# Nanobody substitutions at a helical site on a YdeI/OmpD-like protein

A lysine projecting from a helix, offering both a hydrocarbon stem and a charged tip, lay at the heart of the site. The target was a bacterial protein, the bacteriocin resistance YdeI/OmpD-like protein, and the binder was a nanobody. All structures and binding effects described here were computed, not measured.

Target sequence: METNTSIPEDLQKLFDQKETAYKNFQSFSASSKRIILEWILKAKKTETREKRIVHTVELAERNIKANH

Starting nanobody: EVQLLESGGGEVQPGGSLRLSCAASGFTISDYYMSWYRQAPGKQREWVSTISVGGYAIYAESVKGRFTISRDNAKNTLYLQMSSLRAEDTAVYYCATYSPSSGSFDEDDADYWGQGTLVTVKP

The two are predicted to dock like this:
């Protein structure tokens, strides 16, 4: 069963270090969060996934949605 | 007019250390994701490390705890500090750039590549 709003453990670890980014991300609409999380999930290579996670958090710090 | 110039490669004993540099010209590295890749003879190029625009560093599992990526924005230069070097680290090391507006962050989406610097870890 897939969940579109579940924050994966690796993304959550970085959000644990970046409180403002976490709060901003959680304020995004459900559909916006789903778009970002699916983009992270679609990465085929581990390094691509990690870059997408870092990008997501850095933009969220500035209240900006990645992959939009 | 854009150029990435790697330096600092050489021969080193197992357990030794080297610091690689990647001097950039024609653009400002602080606006880009900067990466190191390496290619051993007869093998495909593999990812080593990336530093984000905000300075967050990520590493391939094989180099975690031994390599440190950093940059000096005033000198427009990317660094890779390598320690505890092993024979399997022998490779040509390349730096590469990714625009933050890239849609994928895959190796194929790098904007620019350097020519490489050779690191040889003697057996």
């Amino acid at each position: 069963m897939e969940t579109n709003t579940s924050i994966p453990e690796d993304l959550q670890k970085l959000f644990d270090q970046k409180e403002t980014a976490y709060k901003n991300f959680q304020s995004f609409s459900a559909s916006s969060k789903r778009i970002i999380l699916e983009w992270i999930l679609k990465a085929k290579k581990t390094e691509t996934r990690e870059k997408r996670i870092v990008h997501t958090v850095e933009l969220a710090e500035r209240n900006i949605k990645a992959n939009h | 007019e854009v150029q990435l110039l790697e330096s600092g490669g050489g021969e080193v004993q197992p357990g030794g250390s080297l610091r690689l540099s990647c001097a950039a010209s024609g653009f400002t590295i602080s606006d880009y994701y900067m990466s190191w890749y390496r290619q051993a003879p007869g093998k495909q190029r593999e990812w080593v490390s990336t530093i984000s625009v905000g300075g967050y560093a990520i590493y391939a599992e094989s180099v975690k705890g031994r390599f440190t990526i950093s940059r000096d924005n005033a000198k427009n230069t990317l660094y890779l500090q390598m320690s505890s070097l092993r024979a399997e680290d022998t490779a040509v090391y390349y730096c590469a750039t990714y625009s933050p507006s890239s849609g994928s962050f895959d190796e194929d989406d790098a904007d620019y590549w350097g020519q490489g610097t050779l690191v040889t870890v003697k057996p």

Numbering is sequential along each chain and follows no antibody scheme. The lysine, target Lys51, initially met binder Tyr37, Thr50, Ile58 and Phe105.

## Round 1: Y33T, S52N and G103R

Binder Tyr33 lay against target His55 and hydrogen-bonded to it, Ser52 bonded to target Glu58, and the Gly103 backbone bonded to target Trp39. The variant ranked far lower than the starting design. It yielded no reliable pose, so contacts could not explain the loss.

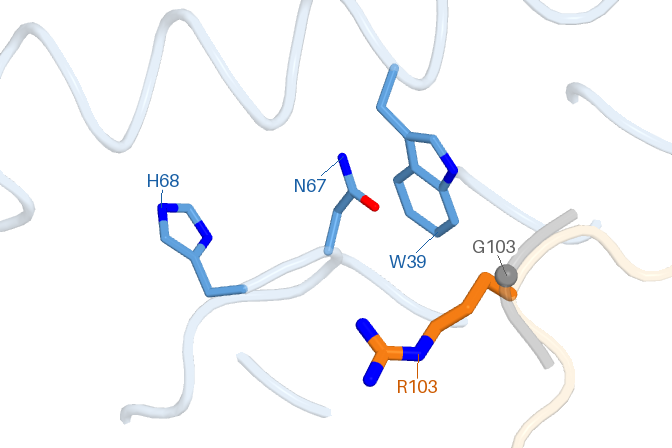
G103R overlaid on the earlier pose, with the old residue gray, the new one orange, and target Trp39, Asn67 and His68 blue. The close-ups each come from a single predicted structure, whose polar contacts are dashed; the description keeps to bonds found in a majority of the models.

## Round 2: T50I and G103N

In CDR2, Thr50 rested on target Lys51, while Gly103 in CDR3 bonded to target Trp39. Predicted affinity decreased. Ile50 still met Lys51, but Asn103 only grazed the target, and nearby backbone bonds to target His55 and Arg52 disappeared, suggesting a disturbed CDR3.

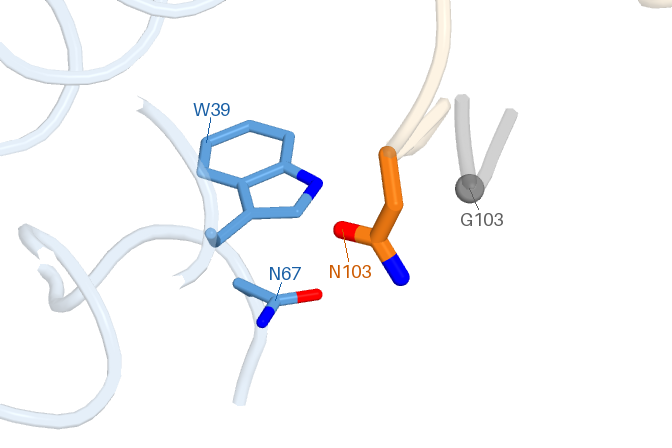
G103N beside target Trp39 and Asn67.

## Round 3: P100A, G103T and A110I

The backbones of binder Pro100 and Gly103 bonded to target His55 and Trp39, respectively, whereas Ala110 had no lasting contact. This combination came out ahead in the prediction and became the running best.

Both bonds were lost, Thr103 merely brushed Trp39, and neither Ala100 nor Ile110 engaged the target. The backbone bond of binder Phe105 moved from target Lys51 to Thr48. These contacts did not readily explain the gain.

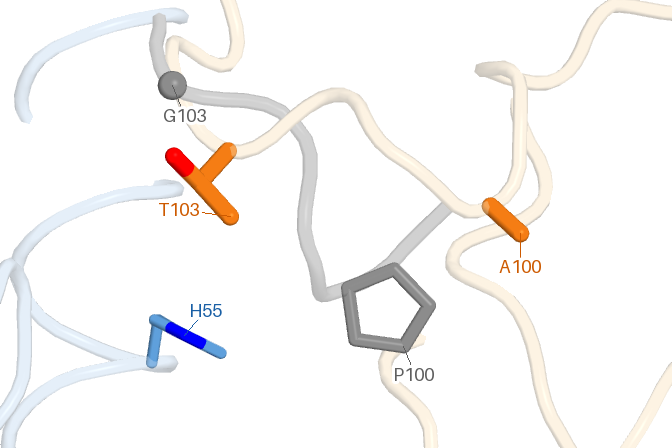
G103T and P100A with target His55.

## Round 4: S52N and F105S

Binder Ser52 bonded to target Glu58, and Phe105 nestled among target Trp39, Lys51, Arg52 and His55. The pair ranked far worse than the running best and could not be placed reliably. Serine probably could not fill the ring's space, although S52N, shared with round 1, may also have contributed.

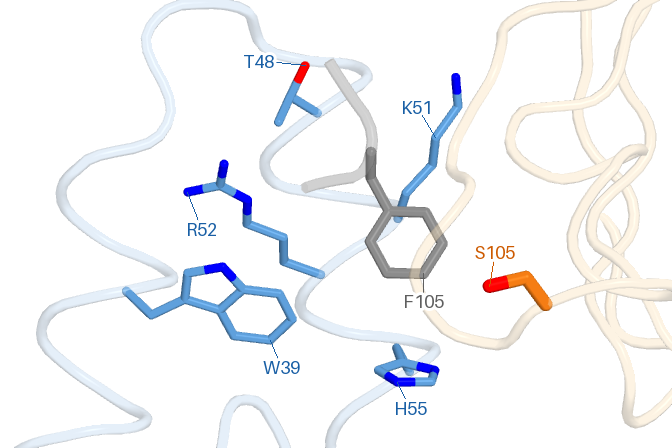
F105S overlaid on the earlier pose, with target Trp39, Thr48, Lys51, Arg52 and His55.

## Round 5: A57T

Ala57 in CDR2 made no persistent contact with the target. The ranking was essentially unchanged, and the substitution was not kept. Threonine made no such contact either, which probably explained the indifference.

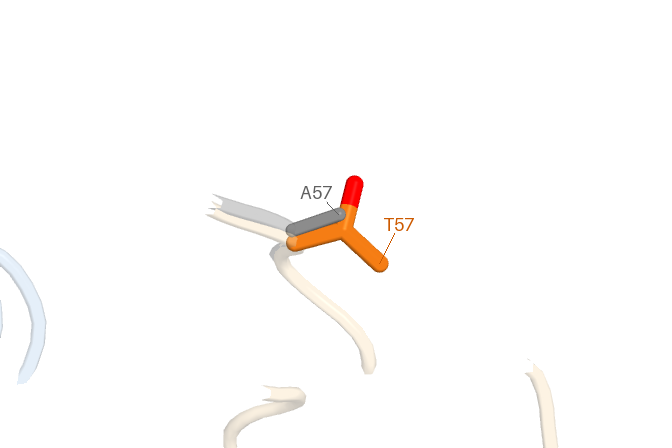
A57T, with no target residue near enough to draw.

## Round 6: Y56K and F105Q

Binder Tyr56 covered target Leu14 and Val54, while Phe105 occupied the pocket lined by target Trp39 and His55. Predicted affinity decreased sharply. No dependable pose emerged, but flexible polar side chains were plausibly poor replacements for rings that buried nonpolar surface.

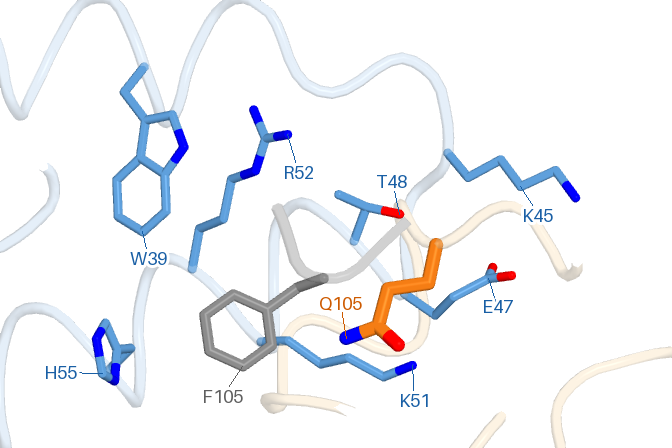
F105Q overlaid on the earlier pose, with target Trp39, Lys45, Glu47, Thr48, Lys51, Arg52 and His55.

## Round 7: Y33T

Tyr33 in CDR1 pressed against target His55 and hydrogen-bonded to its side chain and backbone. This substitution alone was predicted to destabilize the complex. Thr33 scarcely reached His55, the pose shifted, and binder Tyr37, Thr50 and Tyr98 lost their contacts with target Lys51. The longer tyrosine apparently helped orient the nanobody.

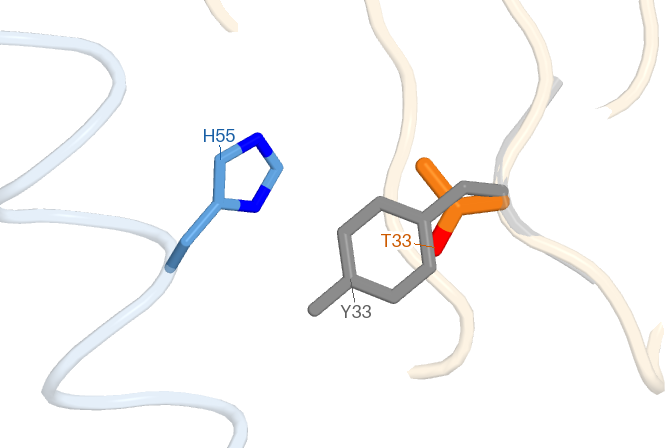
Y33T near target His55, with the old binder overlaid on the new pose.

## Round 8: I58L

Ile58 in CDR2 lay against target Glu50 and Lys51. The leucine variant ranked higher and was carried forward. Leu58 kept both contacts and added target Val54, although binder Tyr33 lost a hydrogen bond to target His55. Branching farther from the backbone probably fitted this helix face better.

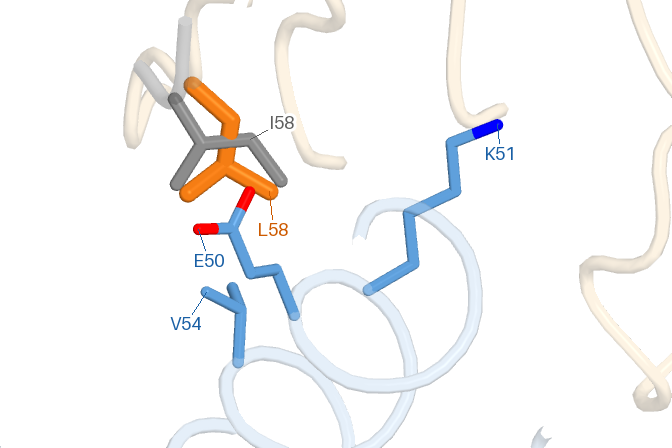
I58L with target Glu50, Lys51 and Val54.

## Round 9: A57T and D106G

Binder Ala57 had no steady partner, whereas Asp106 hydrogen-bonded to target Thr48 and formed a salt bridge with target Arg52. The variant came out behind in the prediction. Gly106 hardly met either residue, and neighboring CDR3 backbone bonds to both vanished. Because A57T alone had been neutral, losing the aspartate was the likelier cause.

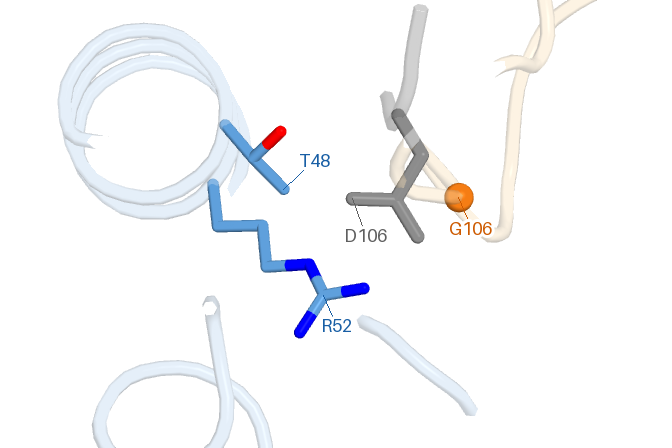
D106G with target Thr48 and Arg52.

## Round 10: I29F and Y98N

Ile29 in CDR1 lacked a stable target contact, while Tyr98 in CDR3 hydrogen-bonded to target Lys51. Together the substitutions ranked lower. Neither new residue engaged the target, and binder Tyr37 and Trp47 also let go of Lys51. Asparagine was probably too short to reach the lysine, though an effect of Phe29 could not be excluded.

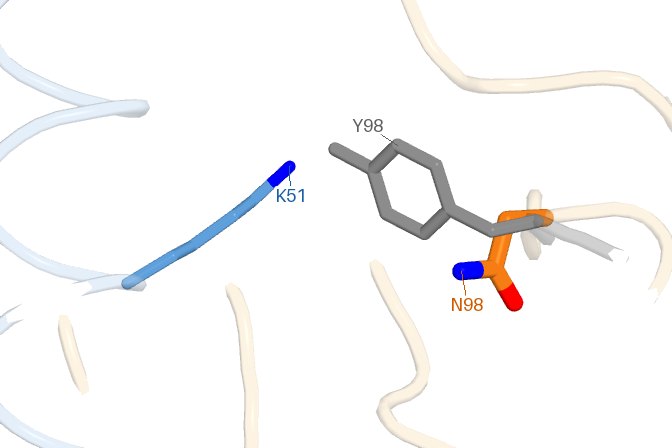
Y98N with target Lys51.

## Round 11: T103W and E107Y

Binder Thr103 skimmed target Trp39 and Asn67. Binder Glu107 formed a salt bridge with target Lys45 but sat near the like-charged target Glu47. Predicted affinity increased, making this the running best.

Trp103 leaned on target His55 and Tyr107 on Lys45, while binder Asp106 lost its bond to target Thr48. Added packing or relief of charge repulsion could have accounted for the gain.

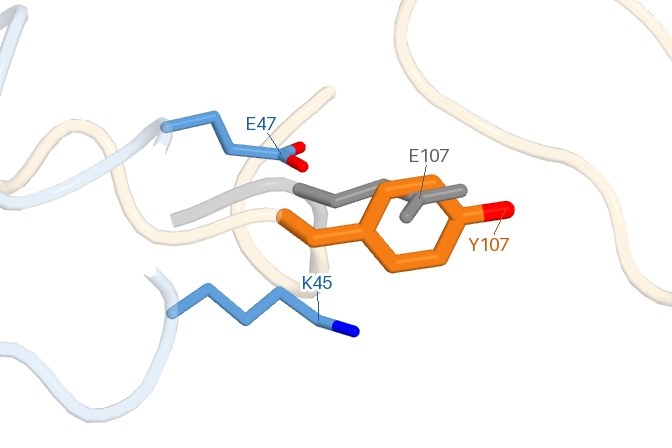
E107Y with target Lys45 and Glu47.

## Round 12: S52W and S104I

Binder Ser52 hydrogen-bonded to target Glu58, and the Ser104 backbone to target Arg52. The design fell far behind in the prediction. Trp52 spread over target Lys51, Val54 and Glu58, and Ile104 met target Asn67, but both original bonds were gone. Binder Tyr37 and Thr50 also lost Lys51, suggesting that the added bulk displaced established contacts.

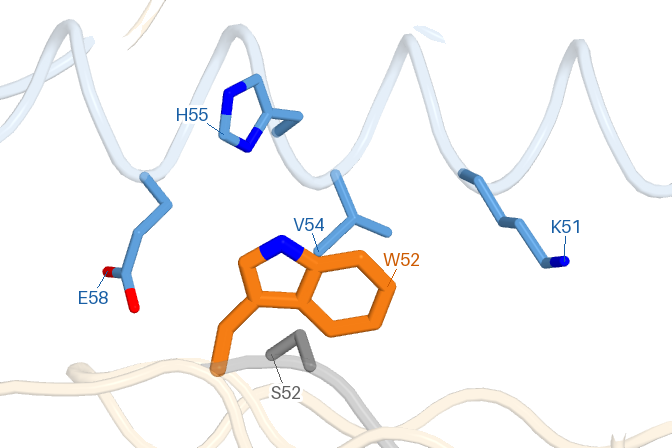
S52W with target Lys51, Val54, His55 and Glu58.

## Round 13: G54S, W103F and Y107N

The binder's Gly54 backbone bonded to target Glu58, while Trp103 and Tyr107 rested on target His55 and Lys45, respectively. This variant ranked far worse.

Ser54 added a hydrogen bond and packing with Glu58, Phe103 retained His55, and Asn107 only grazed target Lys45 and Glu47. Lost tyrosine packing or strain from replacing glycine may have outweighed the new contacts.

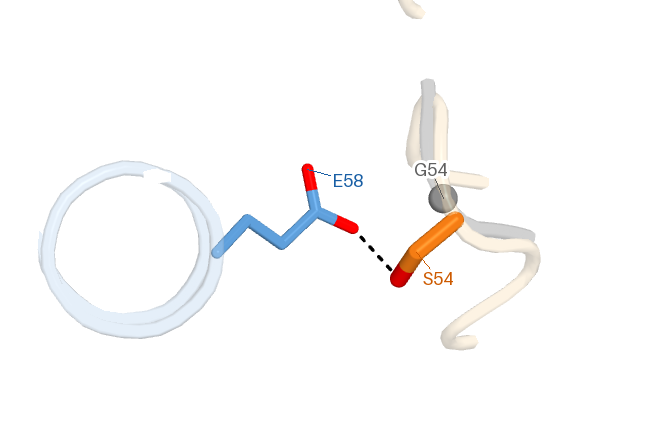
G54S with target Glu58.

## Round 14: Y33F and F105Y

Binder Tyr33 hydrogen-bonded to target His55, which also lined the pocket around binder Phe105. Removing one hydroxyl and adding another was predicted to destabilize the complex greatly.

Phe33 packed against target Lys51, Val54 and His55 without hydrogen bonds. Tyr105 bonded to His55 but lost target Arg52 and Thr48. Either change could have been responsible, and keeping both positions aromatic was evidently insufficient.

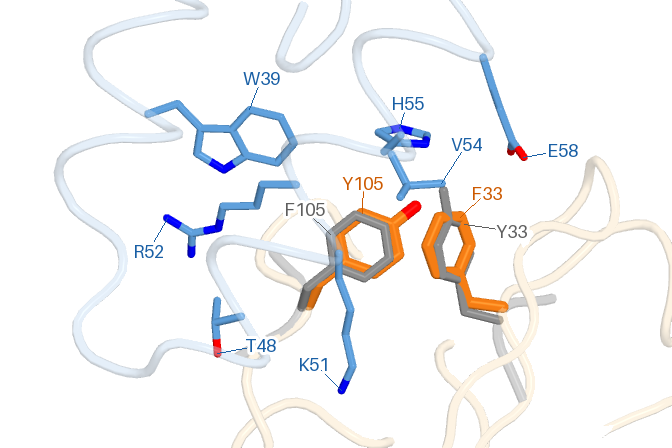
F105Y and Y33F with target Trp39, Thr48, Lys51, Arg52, Val54, His55 and Glu58.

## Round 15: Y56N and Y98W

Binder Tyr56 lay over target Leu14 and Val54, and Tyr98 bonded to target Lys51. A large decrease in predicted affinity followed. Asn56 left the nonpolar patch to bond with target Glu58, while Trp98 only packed against Lys51, which also lost its bond to binder Tyr37. Both exchanges plausibly mismatched the local chemistry.

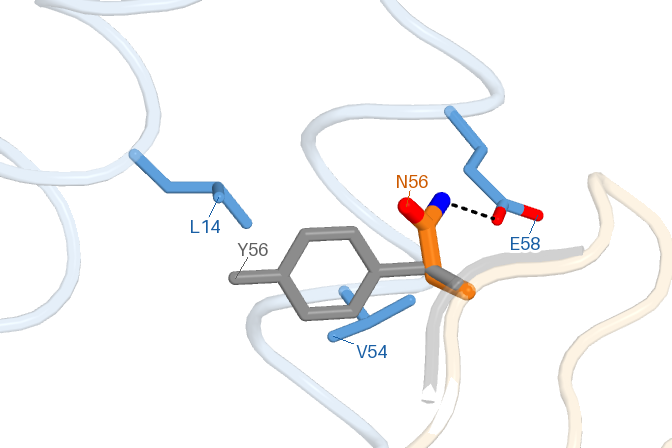
Y56N with target Leu14, Val54 and Glu58.

## Round 16: Y33R and Y56F

Binder Tyr33 held target His55, and Tyr56 covered target Leu14 and Val54. The pair ranked far lower. Phe56 kept and extended its packing, but Arg33 made only glancing contact with His55. The pose shifted and shed the same target Lys51 contacts as in round 7, pointing to the loss of Tyr33 as the likelier cause.

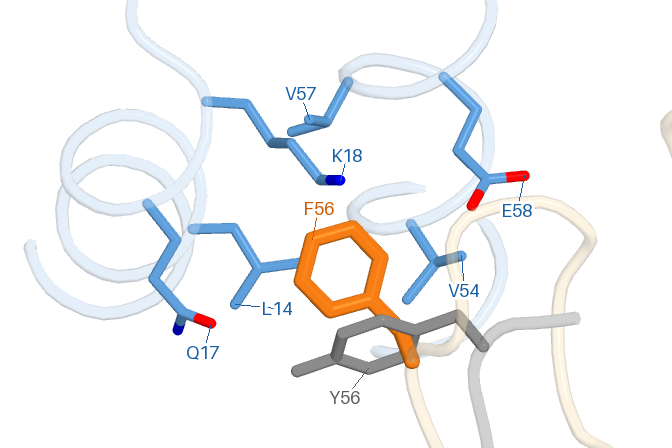
Y56F with target Leu14, Gln17, Lys18, Val54, Val57 and Glu58.

## Round 17: W103T

Binder Trp103 lay against target His55. Restoring threonine left predicted affinity about level, and the running best kept tryptophan. Thr103 only brushed target Trp39, so the tryptophan's packing appeared dispensable, and E107Y probably supplied most of the gain in round 11.

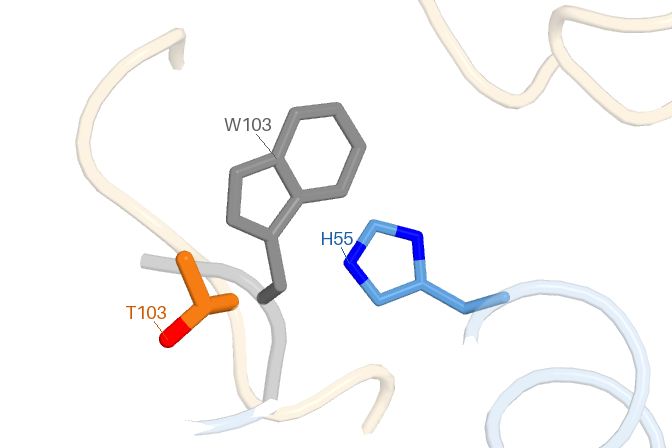
W103T with target His55.

## The design with I58L, P100A, G103W, E107Y and A110I

The overall best design came from round 11. It ranked far higher than the start, and its interface was predicted with confidence.

Final nanobody: EVQLLESGGGEVQPGGSLRLSCAASGFTISDYYMSWYRQAPGKQREWVSTISVGGYALYAESVKGRFTISRDNAKNTLYLQMSSLRAEDTAVYYCATYSASSWSFDYDDIDYWGQGTLVTVKP

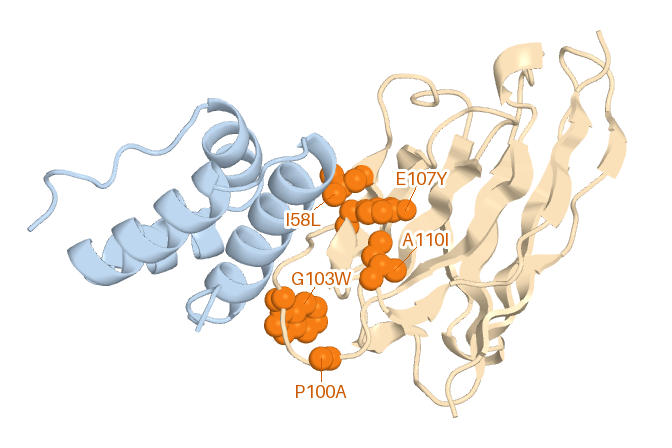
The final complex, with the target pale blue, the binder pale orange and the substituted side chains as orange spheres.

## What the predictions favored

The predictions favored binder Tyr33 for packing and hydrogen bonding at target His55, and Phe105 among target Trp39, Lys51, Arg52 and His55. Leucine at binder position 58 and an aromatic ring at 56 suited the surface around target Val54. At binder position 107, tyrosine was preferred to glutamate beside target Lys45 and Glu47, whereas 103 accepted threonine or tryptophan.

The favored polar contacts ran from binder Tyr37 and Tyr98 to target Lys51, from Asp106 to target Arg52, and from the small Ser52 and Gly54 to target Glu58. The predictions argued against replacing binder Tyr33, Tyr98, Phe105 or Asp106, enlarging Ser52, or putting a nonaromatic polar residue at 56, although only the Tyr33 warning rested on a substitution tested alone.